# Fitting a nanobody to the strand and helix of an acylphosphatase

An exposed β-strand beside a helix poses a mixed chemical problem: a binder meets backbone hydrogen-bonding groups, nonpolar side chains and charges within one small patch. Here the patch belonged to a bacterial acylphosphatase, and the binder was a nanobody. Nothing was measured at the bench; all structures and binding effects were computed predictions.

Target sequence: MAEPISMRVSVSGKVQGVFYRVTVQDWAQELGVKGWVRNEPDGSVTALLQHQHKPVLDEMLRRMWQGPPKAVVLTLHSEQLEAQLQYDEFSVLR

Starting nanobody: DVQLVESGGGSVQAGGSLRLSCAASGKIFSILIMGWFRQAPGKEREGVAAGISISGRTYYADSVKGRFTVSLDNAENTVYLQMNSLKPEDTALYYCAAGNAVSRLVLSRSYYDYWGQGTQVTVSS

In silico complex, binder last:
């Protein structure tokens, strides 16, 4: 049984106050991606994404790069993480 | 944690073609962009072409549009540069590069984290 791929994603730009986190949660639920998303004090958004299959994570990242209509995404950074806690849902964190 | 291995450089007459390739290995799942830069003697390293892995979009410097084609093989984590209609001005050391971030400045070297050793392309008139 394969361990899920875990990625930490950081997004900068006009990404807070534009429904970014709830939209990311909606996409994650649609795609079966687990983890979380939160706003950071510096104005960026950070997410942890878990899924068994890289192509699903790629589609998640493509959507996050696009962003919801009112967002302006300037940068997206990803980092593959070592073994992490396995998540059962995708949460918006404070 | 990511290694890039380039191949395909060499010498060719003006009007000729070359194909460069670059395979990535290591912690490749976080690579979001791969591209090609070049540096001629006495000049700064400049972006030539790049592809964003998650969207499939490609970008080119104006000086190579219509002559060069970049392509990504995500399954093999390899980027290619097909160089057609080569000119003496294309003579340079060509570098493969990869990054964990994507930005609007796709051909800016500051957004690439990993670099190959470079492969020489020489175009004689």
């Amino acid at each position: 049984m394969a361990e899920p791929i875990s990625m930490r994603v950081s997004v900068s730009g006009k990404v807070q106050g534009v429904f970014y986190r709830v939209t990311v949660q909606d996409w994650a639920q649609e795609l079966g991606v687990k983890g979380w998303v939160r706003n950071e004090p510096d104005g960026s958004v950070t997410a942890l994404l878990q899924h068994q299959h890289k192509p699903v994570l790629d589609e998640m990242l493509r959507r996050m790069w696009q962003g919801p209509p009112k967002a302006v995404v300037l940068t997206l950074h990803s980092e593959q993480l070592e073994a992490q806690l396995q998540y059962d849902e995708f949460s918006v964190l404070r | 944690d990511v290694q890039l291995v380039e191949s395909g450089g060499g010498s060719v007459q003006a009007g000729g073609s070359l194909r460069l390739s670059c395979a990535a290995s290591g912690k490749i799942f976080s690579i979001l962009i791969m591209g090609w830069f070049r540096q001629a003697p006495g000049k700064e390293r400049e972006g030539v072409a790049a592809g964003i892995s998650i969207s499939g979009r490609t970008y080119y410097a104006d000086s190579v549009k219509g002559r060069f084609t970049v392509s990504l093989d995500n399954a093999e984590n390899t980027v290619y540069l097909q160089m057609n209609s080569l000119k003496p001005e294309d003579t340079a050391l060509y570098y493969c590069a990869a990054g964990n971030a994507v930005s609007r400045l796709v051909l800016s070297r500051s957004y690439y984290d990993y670099w190959g050793q470079g492969t020489q392309v020489t175009v004689s008139s």

Residues were numbered sequentially along each chain, not by an antibody scheme. Initially, the nanobody's CDR3 loop paired backbone to backbone with target Leu76 and Ser78, CDR2 rested on the helix, and CDR1 lay around target Gln80. Each candidate was made from, and compared with, the best design so far, called the incumbent. All edits were to the binder.

## Around the target's tryptophan and strand edge

Ile52Asp + Val102Ser made the nanobody far less likely to bind, by the model. Binder Val102 had packed against target Trp65 and hydrogen-bonded to the Leu76 backbone, while binder Ile52 grazed the same tryptophan. The candidate could not be placed reliably, perhaps because polar side chains suited that broad ring poorly.

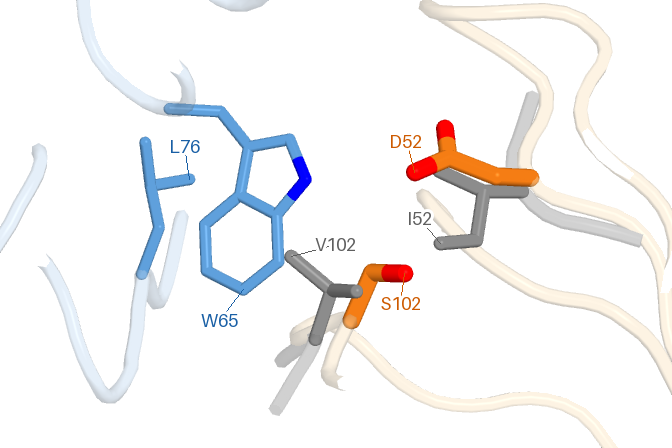
Val102Ser and Ile52Asp overlaid on the incumbent's pose near target Trp65 and Leu76, with old side chains gray, new ones orange and target residues blue. In every panel, a dashed line is a polar contact in that particular model; the text counts only contacts that most of the models share.

For Val102Tyr + Arg104Tyr, the predicted effect was strongly negative. Both tyrosines touched target Trp65, and the backbone bond to Leu76 survived. However, binder residue 104 left target Leu74, binder Ile54 left Trp65, and binder Ser30 stopped packing on Ser78. The bulky rings may have displaced neighbouring loops.

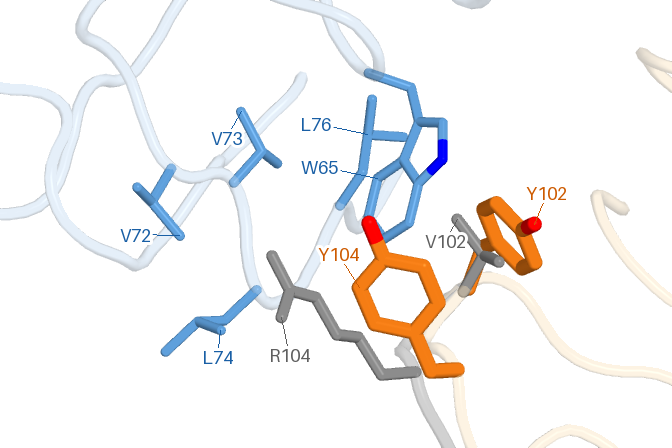
Val102Tyr and Arg104Tyr beside target Trp65, Leu74 and Leu76.

Phe29Asp + Val102Phe had a large negative predicted effect. Binder Phe29 had nestled among target Ile5, Lys54 and Gln80, and binder Val102 against Trp65. No dependable pose emerged, so the cause might have been the new charge at 29, the extra bulk at 102, or both.

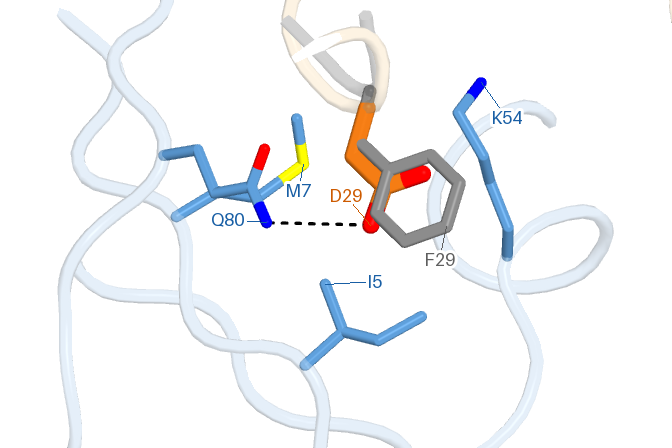
Phe29Asp among target Ile5, Met7, Lys54 and Gln80.

Ala101Asp + Ser103Gly left predicted binding about the same, and the starting design remained the incumbent. The aspartate kept alanine's packing on target His77 and added a hydrogen bond, whose benefit may have been offset by the cost of shedding water. Glycine, like serine, only brushed target Trp65, Leu74 and Thr75.

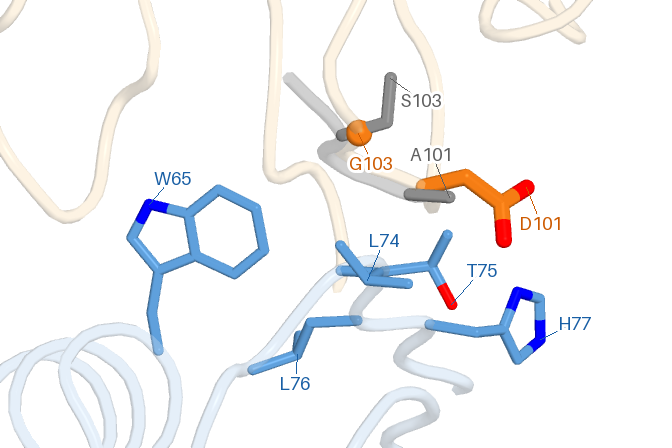
Ala101Asp and Ser103Gly beside target Trp65 and the strand from Leu74 to His77.

## The helix face and the CDR1 patch

With Ile52Leu + Ile54Leu, the model judged binding much less likely. Binder Ile54 had spanned target Asp58, Leu61, Arg62 and Trp65, whereas leucine reached only Leu61. Binder residue 52 stayed marginal. Because leucine and isoleucine are isomers, the result suggested that the position of the branch mattered, beyond hydrophobicity alone.

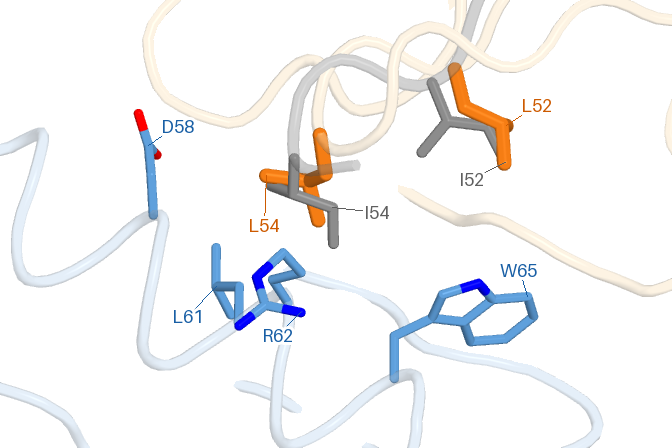
Ile54Leu and Ile52Leu facing target Asp58, Leu61, Arg62 and Trp65.

The predicted effect of Phe29His + Leu32Phe + Ser103Thr was sharply negative. Histidine retained the packing at 29 but lost a backbone hydrogen bond to target Lys54. The new phenylalanine exchanged target Leu76 for Leu61, and binder Ser30 lost its bond to target Ser78. Although binder Asn100 gained contact with His77 and residue 103 stayed peripheral, CDR1 appeared less well seated.

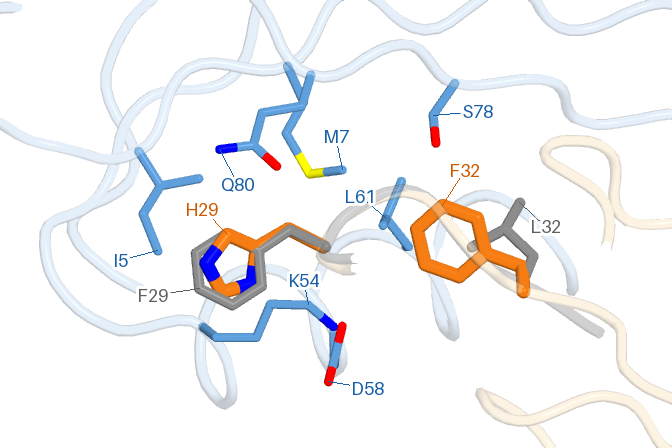
Phe29His and Leu32Phe near target Ile5, Lys54, Leu61, Ser78 and Gln80.

## Along the strand from CDR3 to CDR1

Arg57Lys + Asn100Thr + Val102Ile was more likely to bind, by the model, and became the incumbent. Binder Ile102 kept valine's contacts and also packed on target Leu76, plausibly filling spare room with its extra carbon. Binder Thr100 added a hydrogen bond to target His77, while residue 57 stayed free of persistent contact. Elsewhere, binder Ser30 traded its packing for a bond to the target's Gln80 backbone, binder Arg104 paired with the Leu74 backbone, and binder Lys27 lost its salt bridge to Glu82. No single edit could be credited.

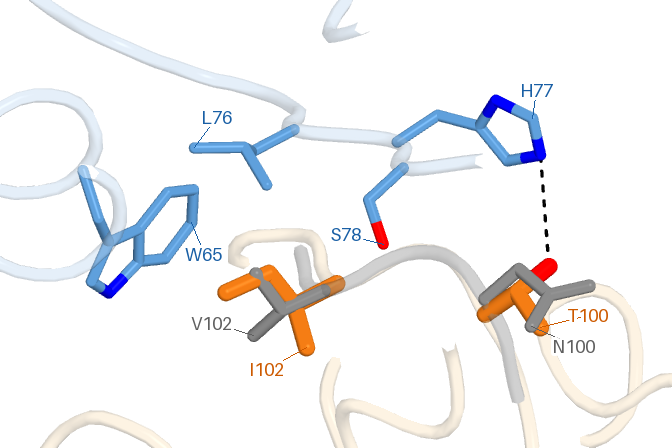
Val102Ile and Asn100Thr with target Trp65, Leu76, His77 and Ser78.

Phe29Leu + Tyr111Thr had a positive predicted effect, and both edits were carried forward. Leucine gave up the ring's packing on target Ile5 and Met7, kept Lys54 and Gln80, and made a backbone hydrogen bond to Lys54. Binder Ile54 gained contact with target Trp65, binder Arg104 lost its backbone pairing, and residue 111 had no lasting partner in either form. These mixed changes did not clearly explain the gain.

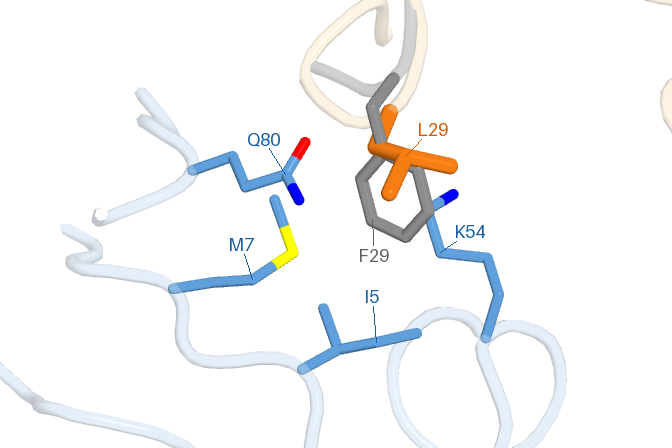
Phe29Leu among target Ile5, Met7, Lys54 and Gln80.

Leu29Phe + Leu32Tyr + Ile54Gly made modelled binding far less likely. Binder Leu32 had rested on target Leu76 and binder Ile54 across the helix, but the candidate's placement was uncertain. Since phenylalanine had been tolerated at 29 earlier, the likelier causes were enlarging residue 32 or removing the side chain at 54.

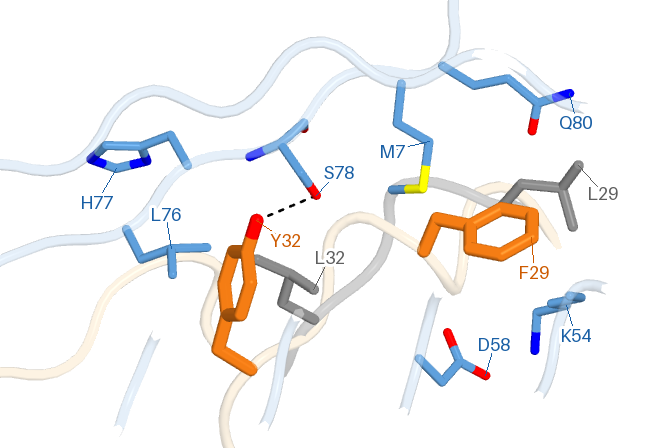
Leu29Phe and Leu32Tyr near target Met7, Lys54, Leu76, Ser78 and Gln80.

At the same positions, Leu29Gln + Leu32Val + Ile54Thr gave a strongly negative prediction. The original side chains had covered target Lys54, Gln80, Leu76 and the helix face; their replacements yielded no trustworthy pose. Each was smaller or more polar, which probably eroded the nonpolar surface of CDR1 and CDR2 together.

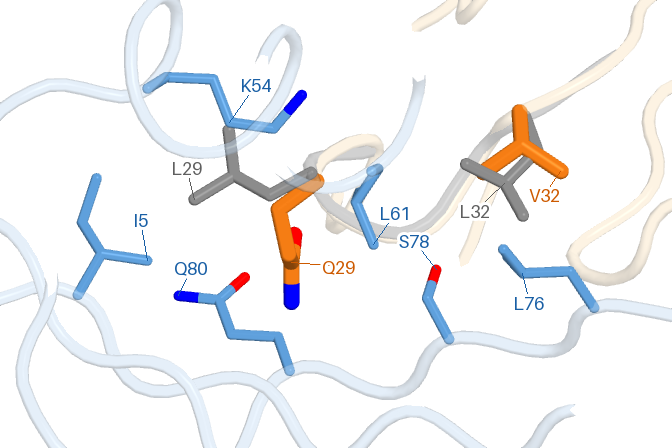
Leu29Gln and Leu32Val overlaid on the incumbent's pose near target Lys54, Leu76, Ser78 and Gln80.

## The target's histidine and its neighbours

Ser55Thr + Ala101Thr raised the modelled likelihood of binding, and this candidate took over as incumbent. Binder Thr101 both packed on and hydrogen-bonded to target His77, as aspartate had, but without a charge to desolvate. Binder Thr55 only skimmed target Arg62 and Trp65. Binder Lys27, Leu32 and Thr100 gained contacts with target Gln80, Ser78 and His77, respectively, while binder Ile54 lost Trp65. The neutral hydrogen bond may have helped, though the edits were never separated.

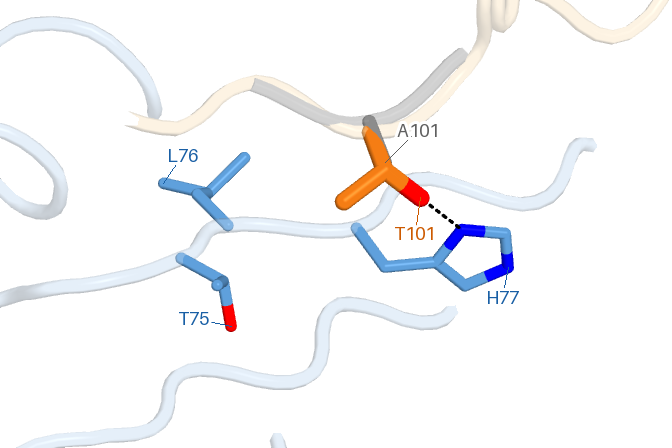
Ala101Thr beside target Thr75, Leu76 and His77.

For Ser30Asp + Thr101Glu + Ile102Thr, the predicted effect was large and negative. The replaced residues had packed on target Glu79, His77, Trp65 and Leu76, and the new contacts could not be established. Aspartate might have repelled Glu79, while threonine at 102 would have brought a hydroxyl into a nonpolar contact.

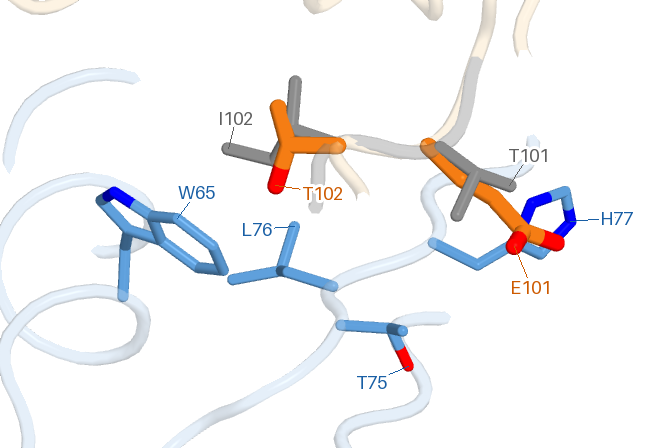
Ile102Thr and Thr101Glu overlaid on the incumbent's pose near target Trp65, Leu76 and His77.

Thr100Val + Ser103Thr was essentially neutral in the model and was not adopted. Valine lost the bond to target His77 but preserved backbone pairing with Ser78, suggesting that a hydroxyl at 100 was dispensable. Binder residue 103 remained marginal. Binder Arg104 gained a bond to the target's Val73 backbone, while CDR1 shed some packing.

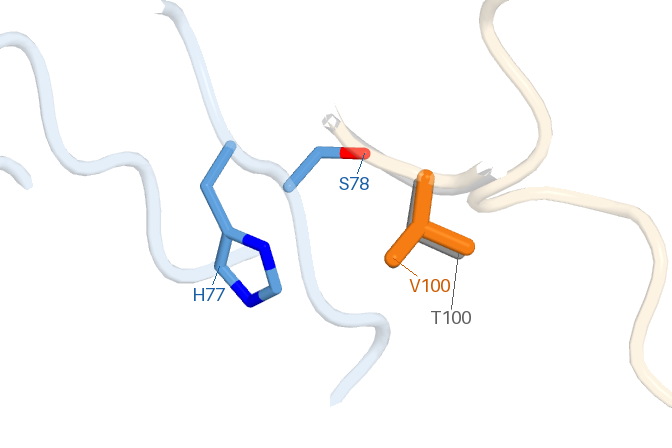
Thr100Val beside target His77 and Ser78.

The candidate Thr100Phe + Ile102Phe was much less likely to bind, by the model. Backbone pairing persisted, but binder residue 100 lost its bond to target His77 and residue 102 its packing on Leu76. Binder Arg104 reached Trp65, while CDR1 lost contacts with target Ile5, Gln80 and Glu82. The rings were perhaps too large to fit without shifting the nanobody.

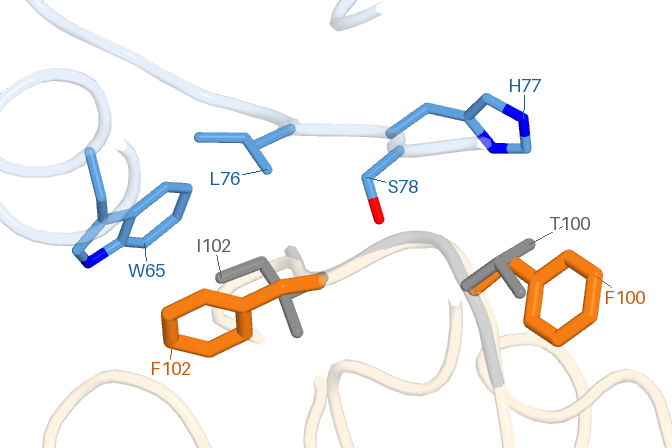
Ile102Phe and Thr100Phe with target Trp65, Leu76, His77 and Ser78.

## The rim of the interface

Ser53Arg + Val106Leu made little predicted difference, so the incumbent stood. Neither original residue had a persistent contact. Arginine formed a salt bridge with target Asp58 but also approached the positive Lys54, and these effects may have cancelled. Binder Leu106 remained unengaged, and contacts gained elsewhere in CDR3 accompanied losses in CDR1.

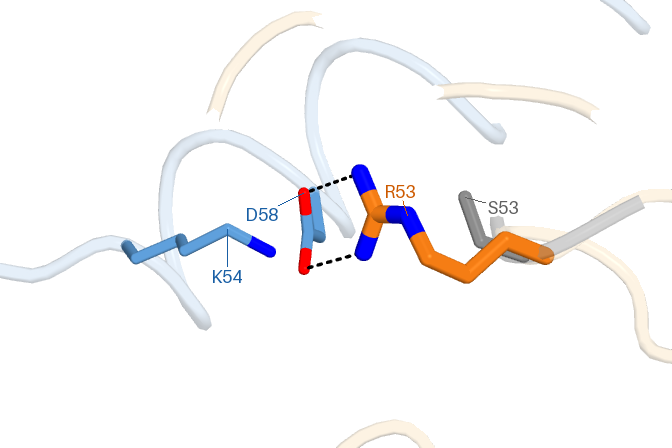
Ser53Arg near target Lys54 and Asp58.

Ile28Thr + Ser103Thr + Leu105Arg was about as likely to bind as the incumbent, by the model, and was set aside. Binder residues 28 and 103 still only grazed the target, and 105 found no regular partner. Binder Arg104 gained packing on target Leu74, apparently to little effect.

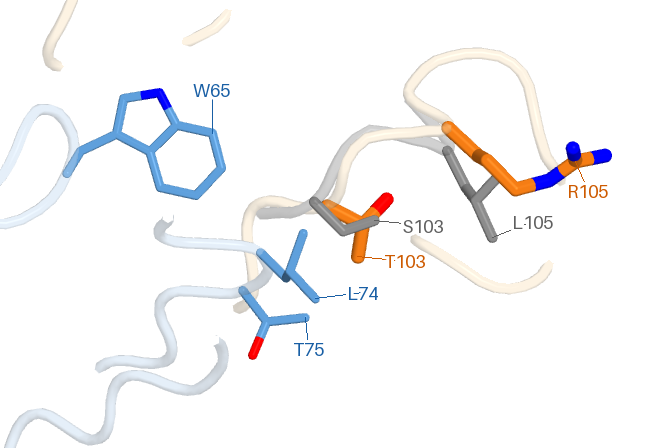
Ser103Thr and Leu105Arg near target Trp65, Leu74 and Thr75.

## The interface as a whole

The best design carried Phe29Leu + Ser55Thr + Arg57Lys + Asn100Thr + Ala101Thr + Val102Ile + Tyr111Thr. By the model, it was far more likely to bind than the starting nanobody, and its interface was predicted with confidence.

Final nanobody: DVQLVESGGGSVQAGGSLRLSCAASGKILSILIMGWFRQAPGKEREGVAAGISITGKTYYADSVKGRFTVSLDNAENTVYLQMNSLKPEDTALYYCAAGTTISRLVLSRSTYDYWGQGTQVTVSS

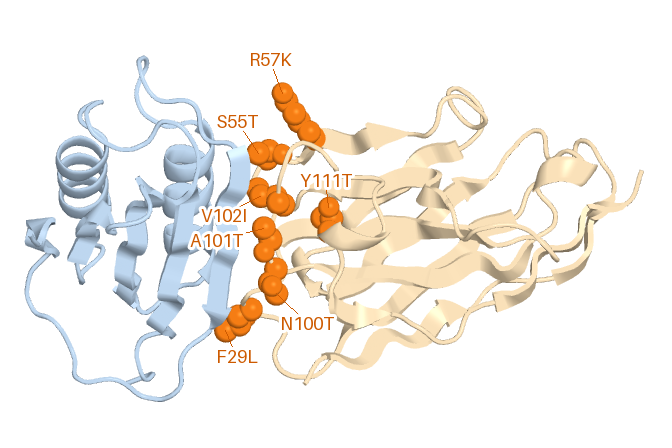
The whole final complex, with the target pale blue, the binder pale orange and side chains that differ from the start shown as orange spheres.

The predictions favored a CDR3 paired through binder residues 100 and 102 with the backbone of target Ser78 and Leu76. Compact, β-branched side chains suited this stretch: threonine or valine at 100, threonine at 101 against target His77, and isoleucine at 102 against Trp65 and Leu76. Around it they favored aliphatic packing, with binder Ile54 across the helix, Leu32 on the strand, and Leu29 among target Ile5, Lys54 and Gln80. Binder Lys27 supplied a salt bridge to target Glu82 at the edge.

The predictions disfavored candidates with aromatic or polar residues at binder position 102, phenylalanine at 100, polar residues at 29, added acids at 30 and 101 together, or any tested replacement of Leu32 or Ile54. Because edits always came in groups, these preferences remained inferences. Together they pointed to closely fitted nonpolar side chains around a paired backbone, with little to gain from extra charge at the rim.